# Design notebook: a 64-residue minibinder against HisH

The target was the imidazole glycerol phosphate synthase subunit HisH, from Bacteria.

Target sequence: MIGIIDCGGANLKSLTYALERIKLKYRISKVWSDLSNSRALILPGVSAAGNVMSNIRKLALEDRIRDFNKPVLGICVGMQVLYEHSDEENKTCLGLIPGVVKKFSNPKLVIPHMGWNMVNFLTSEFEDCSGHFYFANSYHAPIDTYSLGYSEYGERFSAFVKQNNFYGVQFHPEKSSKLGEKFLKKFFEMA

Starting binder sequence: MDRKDEVYFEMLEAAPSKEDIDKAIAKLRERDPGKFKKLLKRILSIAKEKGNEKIAEALEKALQ

In silico complex, binder last:
């Protein structure tokens, strides 16, 4: 059973439909006792990093997430809050991945980065998932040693990251059609 | 030279210290243990082309 953390502000319908299509069992909750026995967690987020962090703190989930020892997958802003800091409103985040999430800096770019873009996976397990995924982000994580996949939008940035049991994707696999479902299926089968 | 090899070099460039370069090389070993030596040799070639002696030395040490 996969736990989906309901930290507010996210429309979970696309995510639950995607999980159902690949026949994965899930439970959505704001309450730790409903999530603590999950074999993996999903941390979704589409609002600002500060809003996601505020909701996690109000729900008393911050240390519960940090201490969880099975896979955690952060999606979009859910990935970004895994980092130490986000420049979006100058917020301290979960601090599980070293580094800072920053706004795309090239002034000629259309911000936010919205639409389909190539993801190149850097590990053999996910190499056959490389292709186009849906993005909707103004902030991004840098290329560093935590990167398992990258994309380009004026500059290279991390599309898939891992530190210990914490994973993140900048794209929305739940909105990325067949390839997004392939990614989710592979991720949760391998986790 | 593969675009992925340049991204791996960029990962090592992002490390703020020699110790962090060594940690980054260790993470590459974990990702693909059967192929990491060939990968490190390709990244070493890039480091030499770019004149990055700090990364080149770390890779040479790891390849010993």
């Amino acid at each position: 059973m996969i736990g989906i953390i309901d930290c507010g502000g996210a429309n979970l319908k696309s995510l639950t439909y995607a999980l159902e299509r690949i026949k994965l069992k899930y439970r959505i909750s704001k309450v730790w006792s409903d999530l603590s026995n999950s074999r993996a967690l999903i941390l979704p987020g589409v609002s600002a990093a500060g809003n996601v962090m505020s909701n996690i703190r109000k729900l008393a989930l911050e240390d519960r997430i940090r201490d969880f020892n099975k896979p955690v997958l952060g999606i979009c802003v859910g990935m970004q809050v895994l980092y130490e800091h986000s420049d979006e409103e100058n917020k301290t985040c979960l601090g599980l991945i070293p580094g800072v999430v920053k706004k795309f800096s090239n002034p000629k770019l259309v911000i936010p980065h919205m639409g389909w873009n190539m993801v190149n996976f850097l590990t053999s397990e996910f190499e056959d998932c490389s292709g186009h995924f849906y993005f909707a982000n103004s902030y991004h994580a840098p290329i560093d040693t935590y990167s398992l996949g990258y994309s380009e939008y004026g500059e290279r940035f991390s599309a898939f990251v891992k530190q210990n049991n914490f994973y993140g994707v900048q794209f929305h696999p739940e909105k990325s059609s067949k390839l997004g479902e392939k990614f989710l299926k592979k991720f949760f089968e391998m986790a | 030279m593969d675009r992925k090899d340049e991204v791996y070099f960029e990962m090592l460039e992002a490390a703020p210290s020699k110790e962090d370069i060594d940690k980054a090389i260790a993470k590459l070993r974990e990702r693909d243990p059967g192929k990491f030596k060939k990968l490190l040799k390709r990244i070493l070639s890039i480091a030499k082309e770019k004149g990055n002696e700090k990364i080149a030395e770390a890779l040479e040490k790891a390849l010993q």

All structures and outcomes below were computed, by predicting each complex and judging its binding interface; nothing was measured.

## Where helix 1 and helix 2 meet the target

The first design carried p.Lys4Arg + p.Arg31Gln, made on the starting sequence. Regarding the target, this variant was predicted to be a worse binder than the parent sequence (the best sequence so far, here still the starting one). In the parent, binder Lys4 on helix 1 hydrogen-bonded to the backbone of target Phe121, lay against Leu122 and formed a salt bridge with Glu127. Binder Arg31, at the end of helix 2, hydrogen-bonded to the backbone of target Thr145 and Ser147 and packed against Leu148. Neither replacement side chain was placed reliably. Gln31 is shorter than arginine and uncharged, which may have weakened its hold, but the two edits came together and their shares could not be separated. The parent was kept.

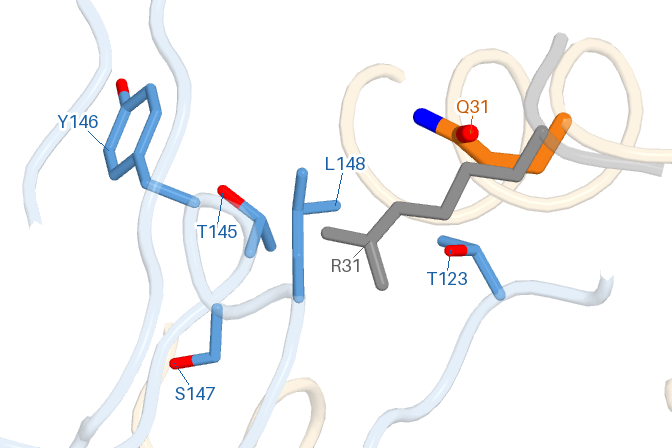
Close-up of p.Arg31Gln laid onto the earlier design's pose, with the old side chain in gray, the new one in orange and target residues Thr123, Thr145, Tyr146, Ser147 and Leu148 in blue. Only one of the repeated predictions is pictured each time, with dashes for its possible hydrogen bonds; the text counts only contacts that most of the models share.

The next design carried p.Ala24Asp, on helix 2. Following this edit, the target was predicted to be bound worse than by the parent sequence. Binder Ala24 had made one small contact, against target Thr145. The model gave no dependable position for Asp24, so its new contacts are unknown. A plausible reason is that a larger, charged side chain suited this spot less well than a small nonpolar one. The parent stayed unchanged.

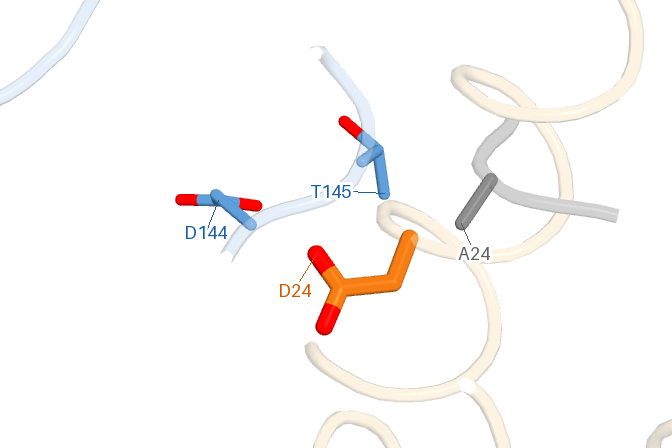
Close-up of p.Ala24Asp, with target residues Asp144 and Thr145.

## The loop after helix 2

This design carried p.Asp32Arg, in the loop just after helix 2. Next to the parent sequence, the variant was predicted to bind the target better. Binder Asp32 had made no steady contact with the target. Arg32 packed against target Thr123 and formed a salt bridge with Glu127. The likely reason is charge: aspartate shares the negative charge of Glu127, while arginine opposes it.

Nearby contacts shifted too. Binder Val7 now reached target Leu122, Met11 reached Thr145 and Arg31 reached Thr123, while Met11 lost Ser147 and Lys27 lost its hydrogen bond to Gln163. The edit was carried forward, and the parent now had Arg32.

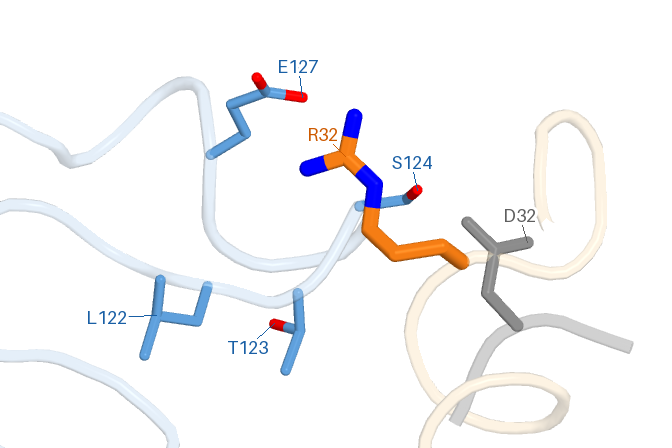
Close-up of p.Asp32Arg, with target residues Leu122, Thr123, Ser124 and Glu127.

## The outer face of helix 1, with the loop

This design carried p.Glu6Ser + p.Tyr8Lys, both on helix 1. Regarding the target, it was predicted to be a far worse binder than the parent sequence. In that parent, binder Glu6 made only marginal contact with target Arg156, although the two had formed a salt bridge in the starting design. Binder Tyr8 packed against target Leu122 and hydrogen-bonded to its backbone. Neither new side chain settled into a trustworthy position. The pair removed a negative charge near Arg156 and an aromatic ring from Leu122, and either loss could have contributed. The parent was retained.

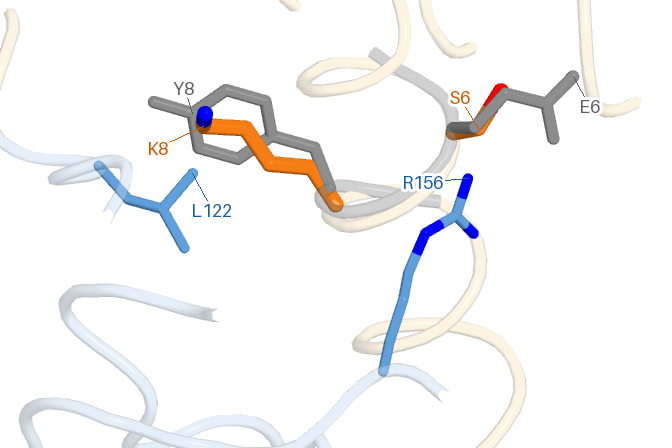
Close-up of p.Glu6Ser + p.Tyr8Lys laid onto the earlier design's pose, with target residues Leu122 and Arg156.

The next design carried p.Glu6Ala + p.Arg32Ser. Following these edits, the target was predicted to be bound worse than by the parent sequence. Glu6 had sat at the edge of target Arg156, and Arg32 had packed against Thr123 and paired with Glu127. Both replacements were modelled without certainty. Each is small and uncharged, so the design probably gave up favorable charge at two places, though this trial could not say which mattered more. The parent was not changed.

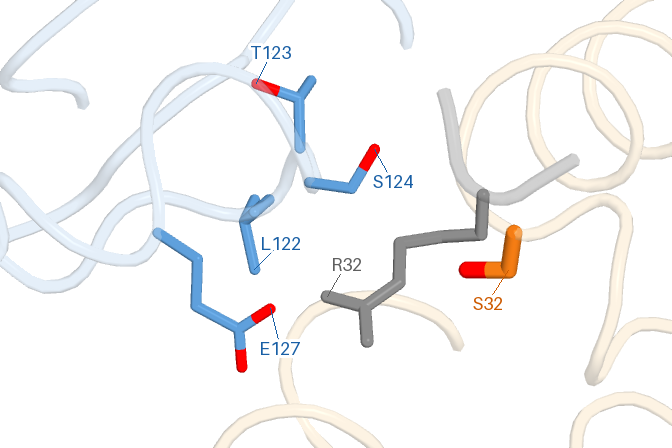
Close-up of p.Arg32Ser, with target residues Leu122, Thr123, Ser124 and Glu127.

Another design carried p.Glu6Lys alone. Next to the parent sequence, it was predicted to bind the target far worse. The parent's Glu6 touched target Arg156 only lightly, and the position of Lys6 was uncertain. The edit reversed the charge, so repulsion from positively charged Arg156 is the likeliest reason. The parent still carried Glu6.

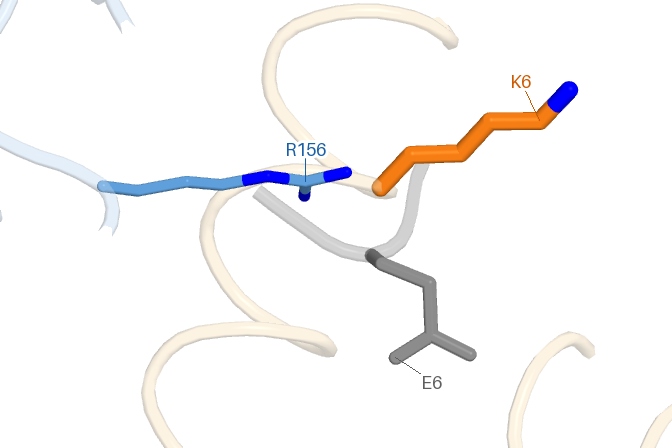
Close-up of p.Glu6Lys, with target residue Arg156.

The same position was then given p.Glu6Ala as a single edit. Regarding the target, this variant was predicted to be a far worse binder than the parent sequence. Alanine brings no positive charge, so repulsion cannot be the whole story at position 6; losing glutamate's negative charge beside target Arg156 appears costly in itself. That is an inference, since the parent's contact was slight and Ala6 was not confidently placed. The parent went forward as before.

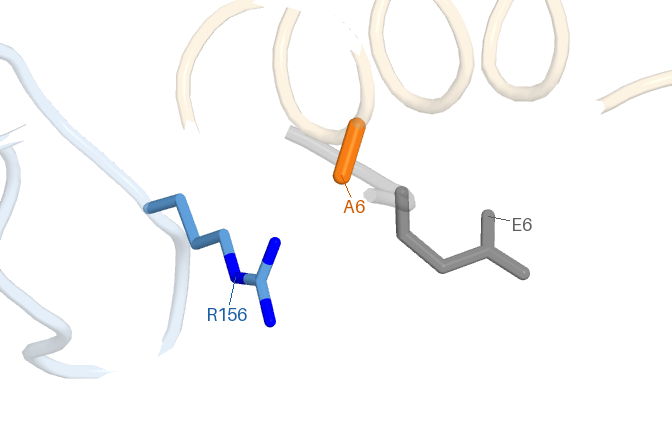
Close-up of p.Glu6Ala, with target residue Arg156.

## The middle of helix 1 and its flanks

This design carried p.Met11Leu. Following this edit, the target was predicted to be bound worse than by the parent sequence. Binder Met11 packed against target Asp144 and Thr145, whereas Leu11 had no reliable placement. Both side chains are nonpolar and similar in size, so the contacts do not explain the result. Met11 was kept.

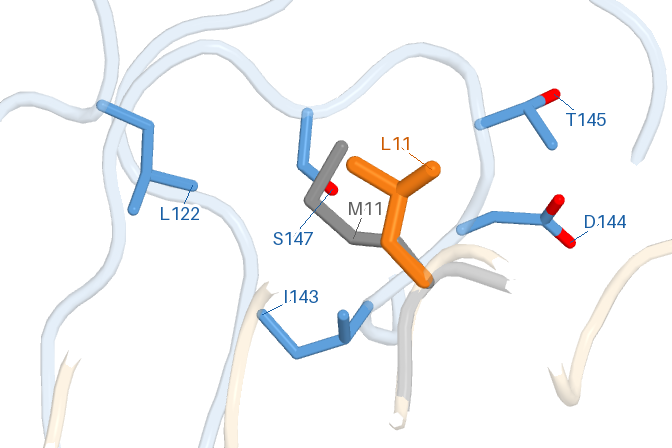
Close-up of p.Met11Leu, with target residues Leu122, Ile143, Asp144, Thr145 and Ser147.

The next design carried p.Glu10Lys. Next to the parent sequence, the variant was predicted to bind the target far worse. Binder Glu10 packed against target Ile143 and formed a salt bridge with Arg156. Lys10 could not be positioned with confidence, but it put a positive charge where a negative one had been paired with arginine, and repulsion probably hurt. Glu10 stayed in the parent.

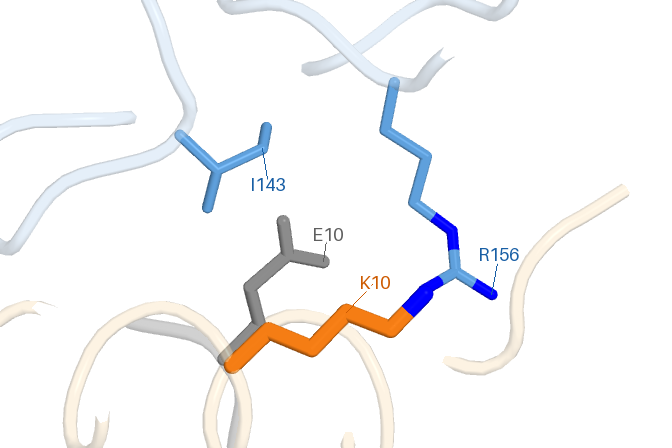
Close-up of p.Glu10Lys laid onto the earlier design's pose, with target residues Ile143 and Arg156.

Position 4 was then tested with p.Lys4Arg alone. Regarding the target, this variant was predicted to be a worse binder than the parent sequence. Binder Lys4 had hydrogen-bonded to the backbone of target Phe121 and paired with Glu127. Arg4 kept the salt bridge and packed against Leu122 and Tyr150, but lost the hydrogen bond. Positive charge was preserved, so the lost hydrogen bond may be what counted, despite the added packing. Lys4 remained.

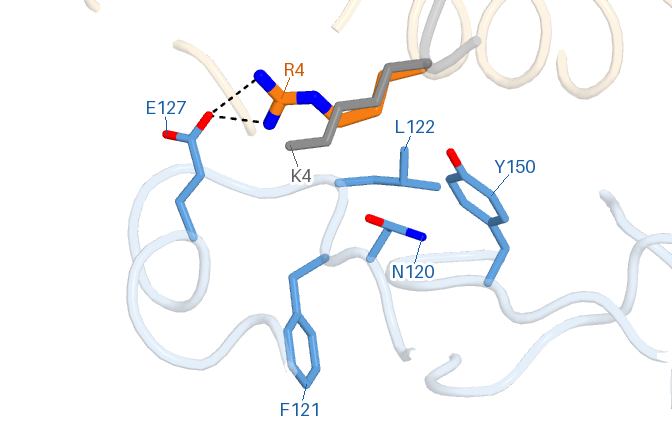
Close-up of p.Lys4Arg, with target residues Asn120, Phe121, Leu122, Glu127 and Tyr150.

Next came p.Met11Gln. Following this edit, the target was predicted to be bound far worse than by the parent sequence. Met11 had lain against target Asp144 and Thr145; Gln11 was left without a settled pose. Glutamine is about as long as methionine but polar, which suggests that this position favors a nonpolar side chain. Met11 stayed.

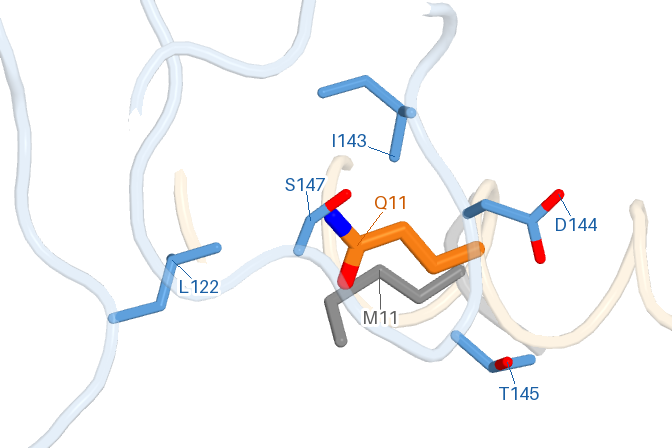
Close-up of p.Met11Gln laid onto the earlier design's pose, with target residues Leu122, Ile143, Asp144, Thr145 and Ser147.

The next design carried p.Val7Ile. Next to the parent sequence, it was predicted to bind the target far worse. Binder Val7 touched target Leu122, Ile143, Tyr150 and Arg156. Isoleucine is also nonpolar but slightly larger, so a lack of spare room among these residues is one possible reason. Ile7 was not modelled confidently, and no clash can be claimed. The parent kept Val7.

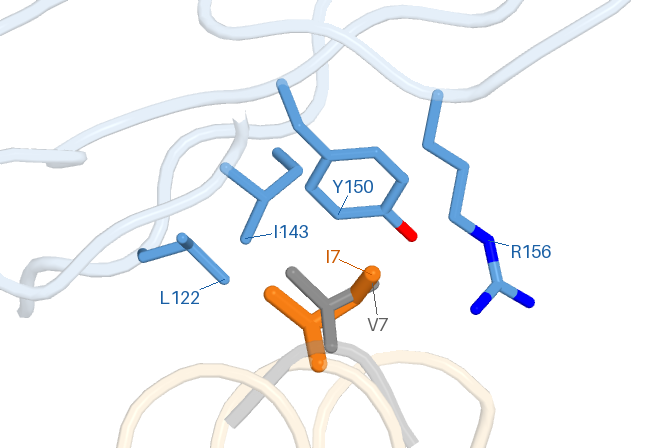
Close-up of p.Val7Ile, with target residues Leu122, Ile143, Tyr150 and Arg156.

Another design carried p.Met11Ile. Regarding the target, this variant was predicted to be a better binder than the parent sequence. Ile11 kept methionine's contacts with target Asp144 and Thr145 and also packed against Ser147. This extra contact by a nonpolar side chain may have helped. Leucine, equally nonpolar, had not done so, which suggests that side-chain shape matters here as well. The edit was carried forward, giving a parent with Ile11 and Arg32.

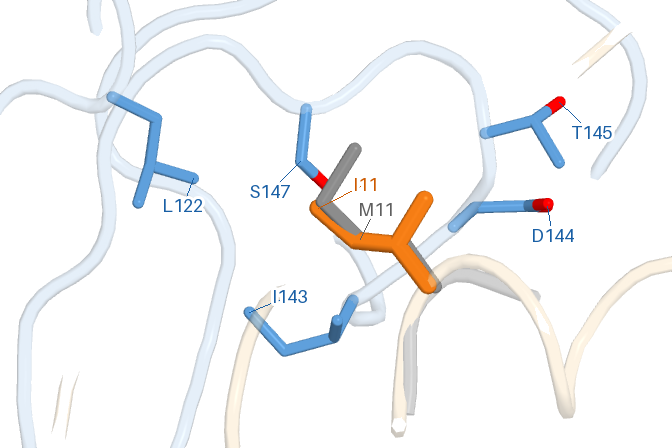
Close-up of p.Met11Ile, with target residues Leu122, Ile143, Asp144, Thr145 and Ser147.

## Helix 1 and the end of helix 2

This design carried p.Tyr8Asn. Following this edit, the target was predicted to be bound far worse than by the parent sequence. Binder Tyr8 had packed against target Leu122 and hydrogen-bonded to its backbone. Asn8 had no clear placement. Asparagine is polar but much smaller and lacks an aromatic ring, so it probably could not replace the packing on Leu122. Tyr8 was retained.

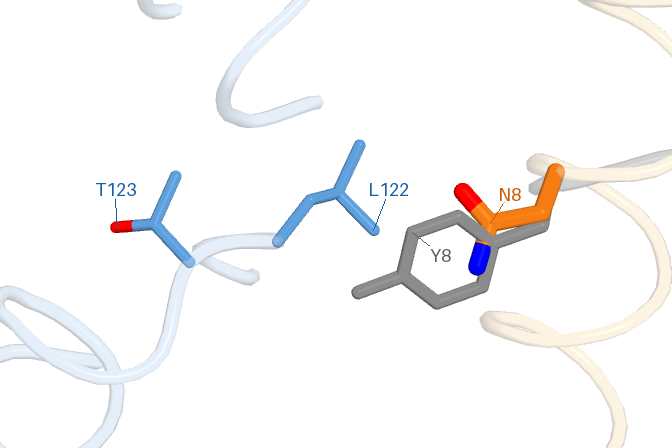
Close-up of p.Tyr8Asn laid onto the earlier design's pose, with target residues Leu122 and Thr123.

The next design carried p.Ala14Ser + p.Arg31Lys. Next to the parent sequence, the variant was predicted to bind the target better. Ser14 packed against target Asp144, as Ala14 had. Lys31 kept its packing on Thr123 and Leu148, its backbone-to-backbone hydrogen bond with Ser124 and its hydrogen bond to the backbone of Thr145, but lost the one to Ser147.

Elsewhere, binder Lys27 gained packing on target Thr145, while Ala24 lost that residue and Ile11 lost Ser147. These mixed changes do not explain the gain, and neither edit can be credited alone. Both were carried forward, so the parent now had Ile11, Ser14, Lys31 and Arg32.

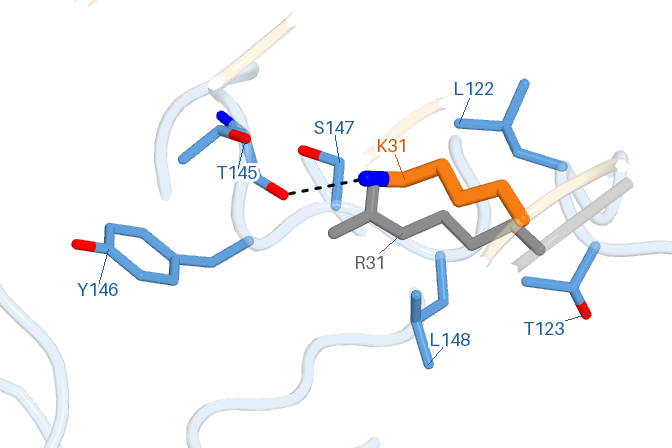
Close-up of p.Arg31Lys, with target residues Leu122, Thr123, Thr145, Tyr146, Ser147 and Leu148.

Position 6 was tested again with p.Glu6Asn. Regarding the target, this variant was predicted to be a far worse binder than the parent sequence. In this parent, binder Glu6 formed a salt bridge with target Arg156. Asparagine is close to glutamate in size but neutral, so the missing charge is the likely reason, although Asn6 itself was poorly resolved in the model. Glu6 stayed.

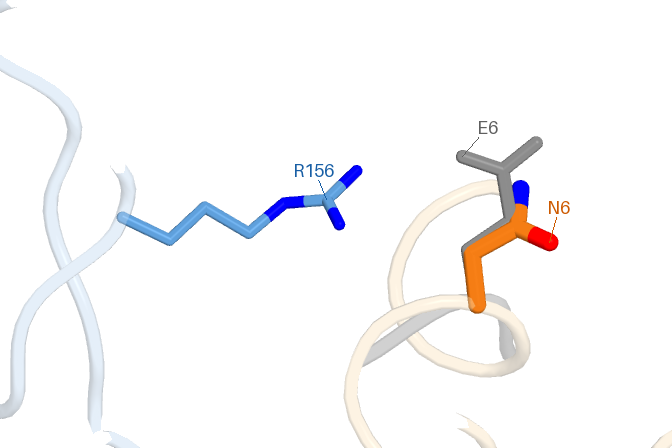
Close-up of p.Glu6Asn laid onto the earlier design's pose, with target residue Arg156.

A further design carried p.Tyr8Phe + p.Lys31Leu. Following these edits, the target was predicted to be bound worse than by the parent sequence. Phe8 still packed against target Leu122 but lost tyrosine's hydrogen bond to that residue's backbone. Leu31 kept its packing on Thr123 and its backbone-to-backbone hydrogen bond with Ser124, and its own backbone made a further hydrogen bond to Ser124. It lost Leu148 and the hydrogen bond to the backbone of Thr145.

Binder Arg32 gained a hydrogen bond to the backbone of Leu122, which evidently did not make up the difference. Both edits removed a polar group that had bonded to the target, a likely reason for the result, but their effects remain unseparated. The parent was left as it was.

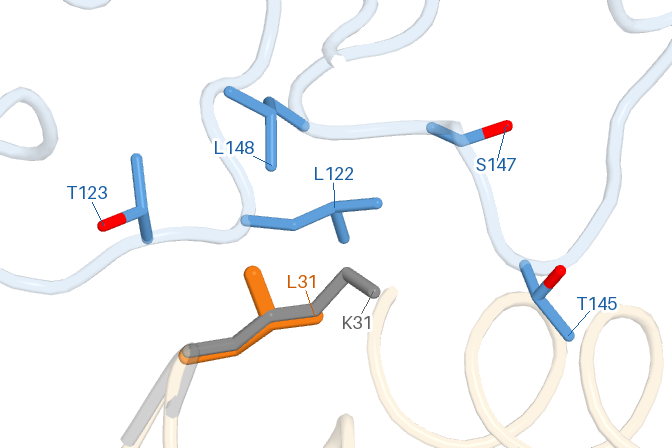
Close-up of p.Lys31Leu, with target residues Leu122, Thr123, Thr145, Ser147 and Leu148.

## The assembled interface

The best design overall was the one with p.Met11Ile + p.Ala14Ser + p.Arg31Lys + p.Asp32Arg relative to the start. It was predicted to bind far better than the starting sequence, through an interface modelled with confidence.

Best binder sequence: MDRKDEVYFEILESAPSKEDIDKAIAKLREKRPGKFKKLLKRILSIAKEKGNEKIAEALEKALQ

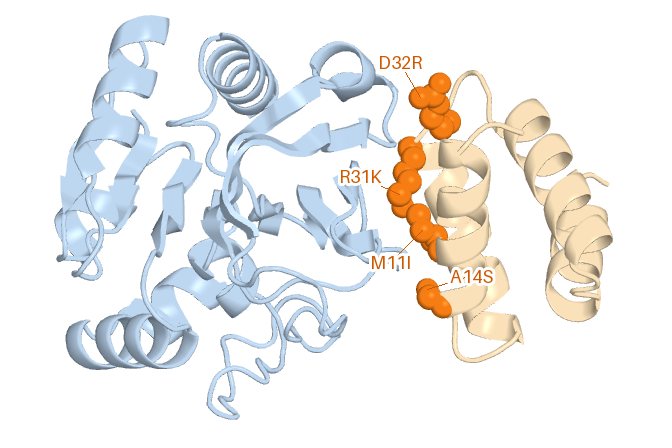
The whole final complex, with the target in pale blue, the binder in pale orange and the side chains that differ from the start as orange spheres.

## What this target wants from a binder

The predictions favor a negative charge facing target Arg156. Glutamate at binder position 6 outperformed alanine, lysine and asparagine as single edits, and glutamate at position 10 outperformed lysine. Positive charge is best avoided at both.

They favor the opposite charge near target Glu127. Arginine at position 32 improved on aspartate; serine there was tried only alongside another edit. Lysine at position 4 was preferred to arginine, so charge alone is not enough there.

Tyrosine suits position 8, where it both packs on target Leu122 and hydrogen-bonds to its backbone. Asparagine was far worse, while lysine and phenylalanine were tested only in pairs.

At position 7, valine was favored over the slightly larger isoleucine. Position 11 favored isoleucine over methionine, with leucine and glutamine each falling below methionine; a nonpolar side chain of the right shape seems to be needed against target Asp144 and Thr145.

Position 24 favored small alanine over charged aspartate. Lysine at position 31 and serine at position 14 belong to the best design, but they arrived together, so their separate value is unknown. Glutamine and leucine at position 31 appeared only in weaker pairs, which hints, without proving it, that a long, positively charged side chain belongs there.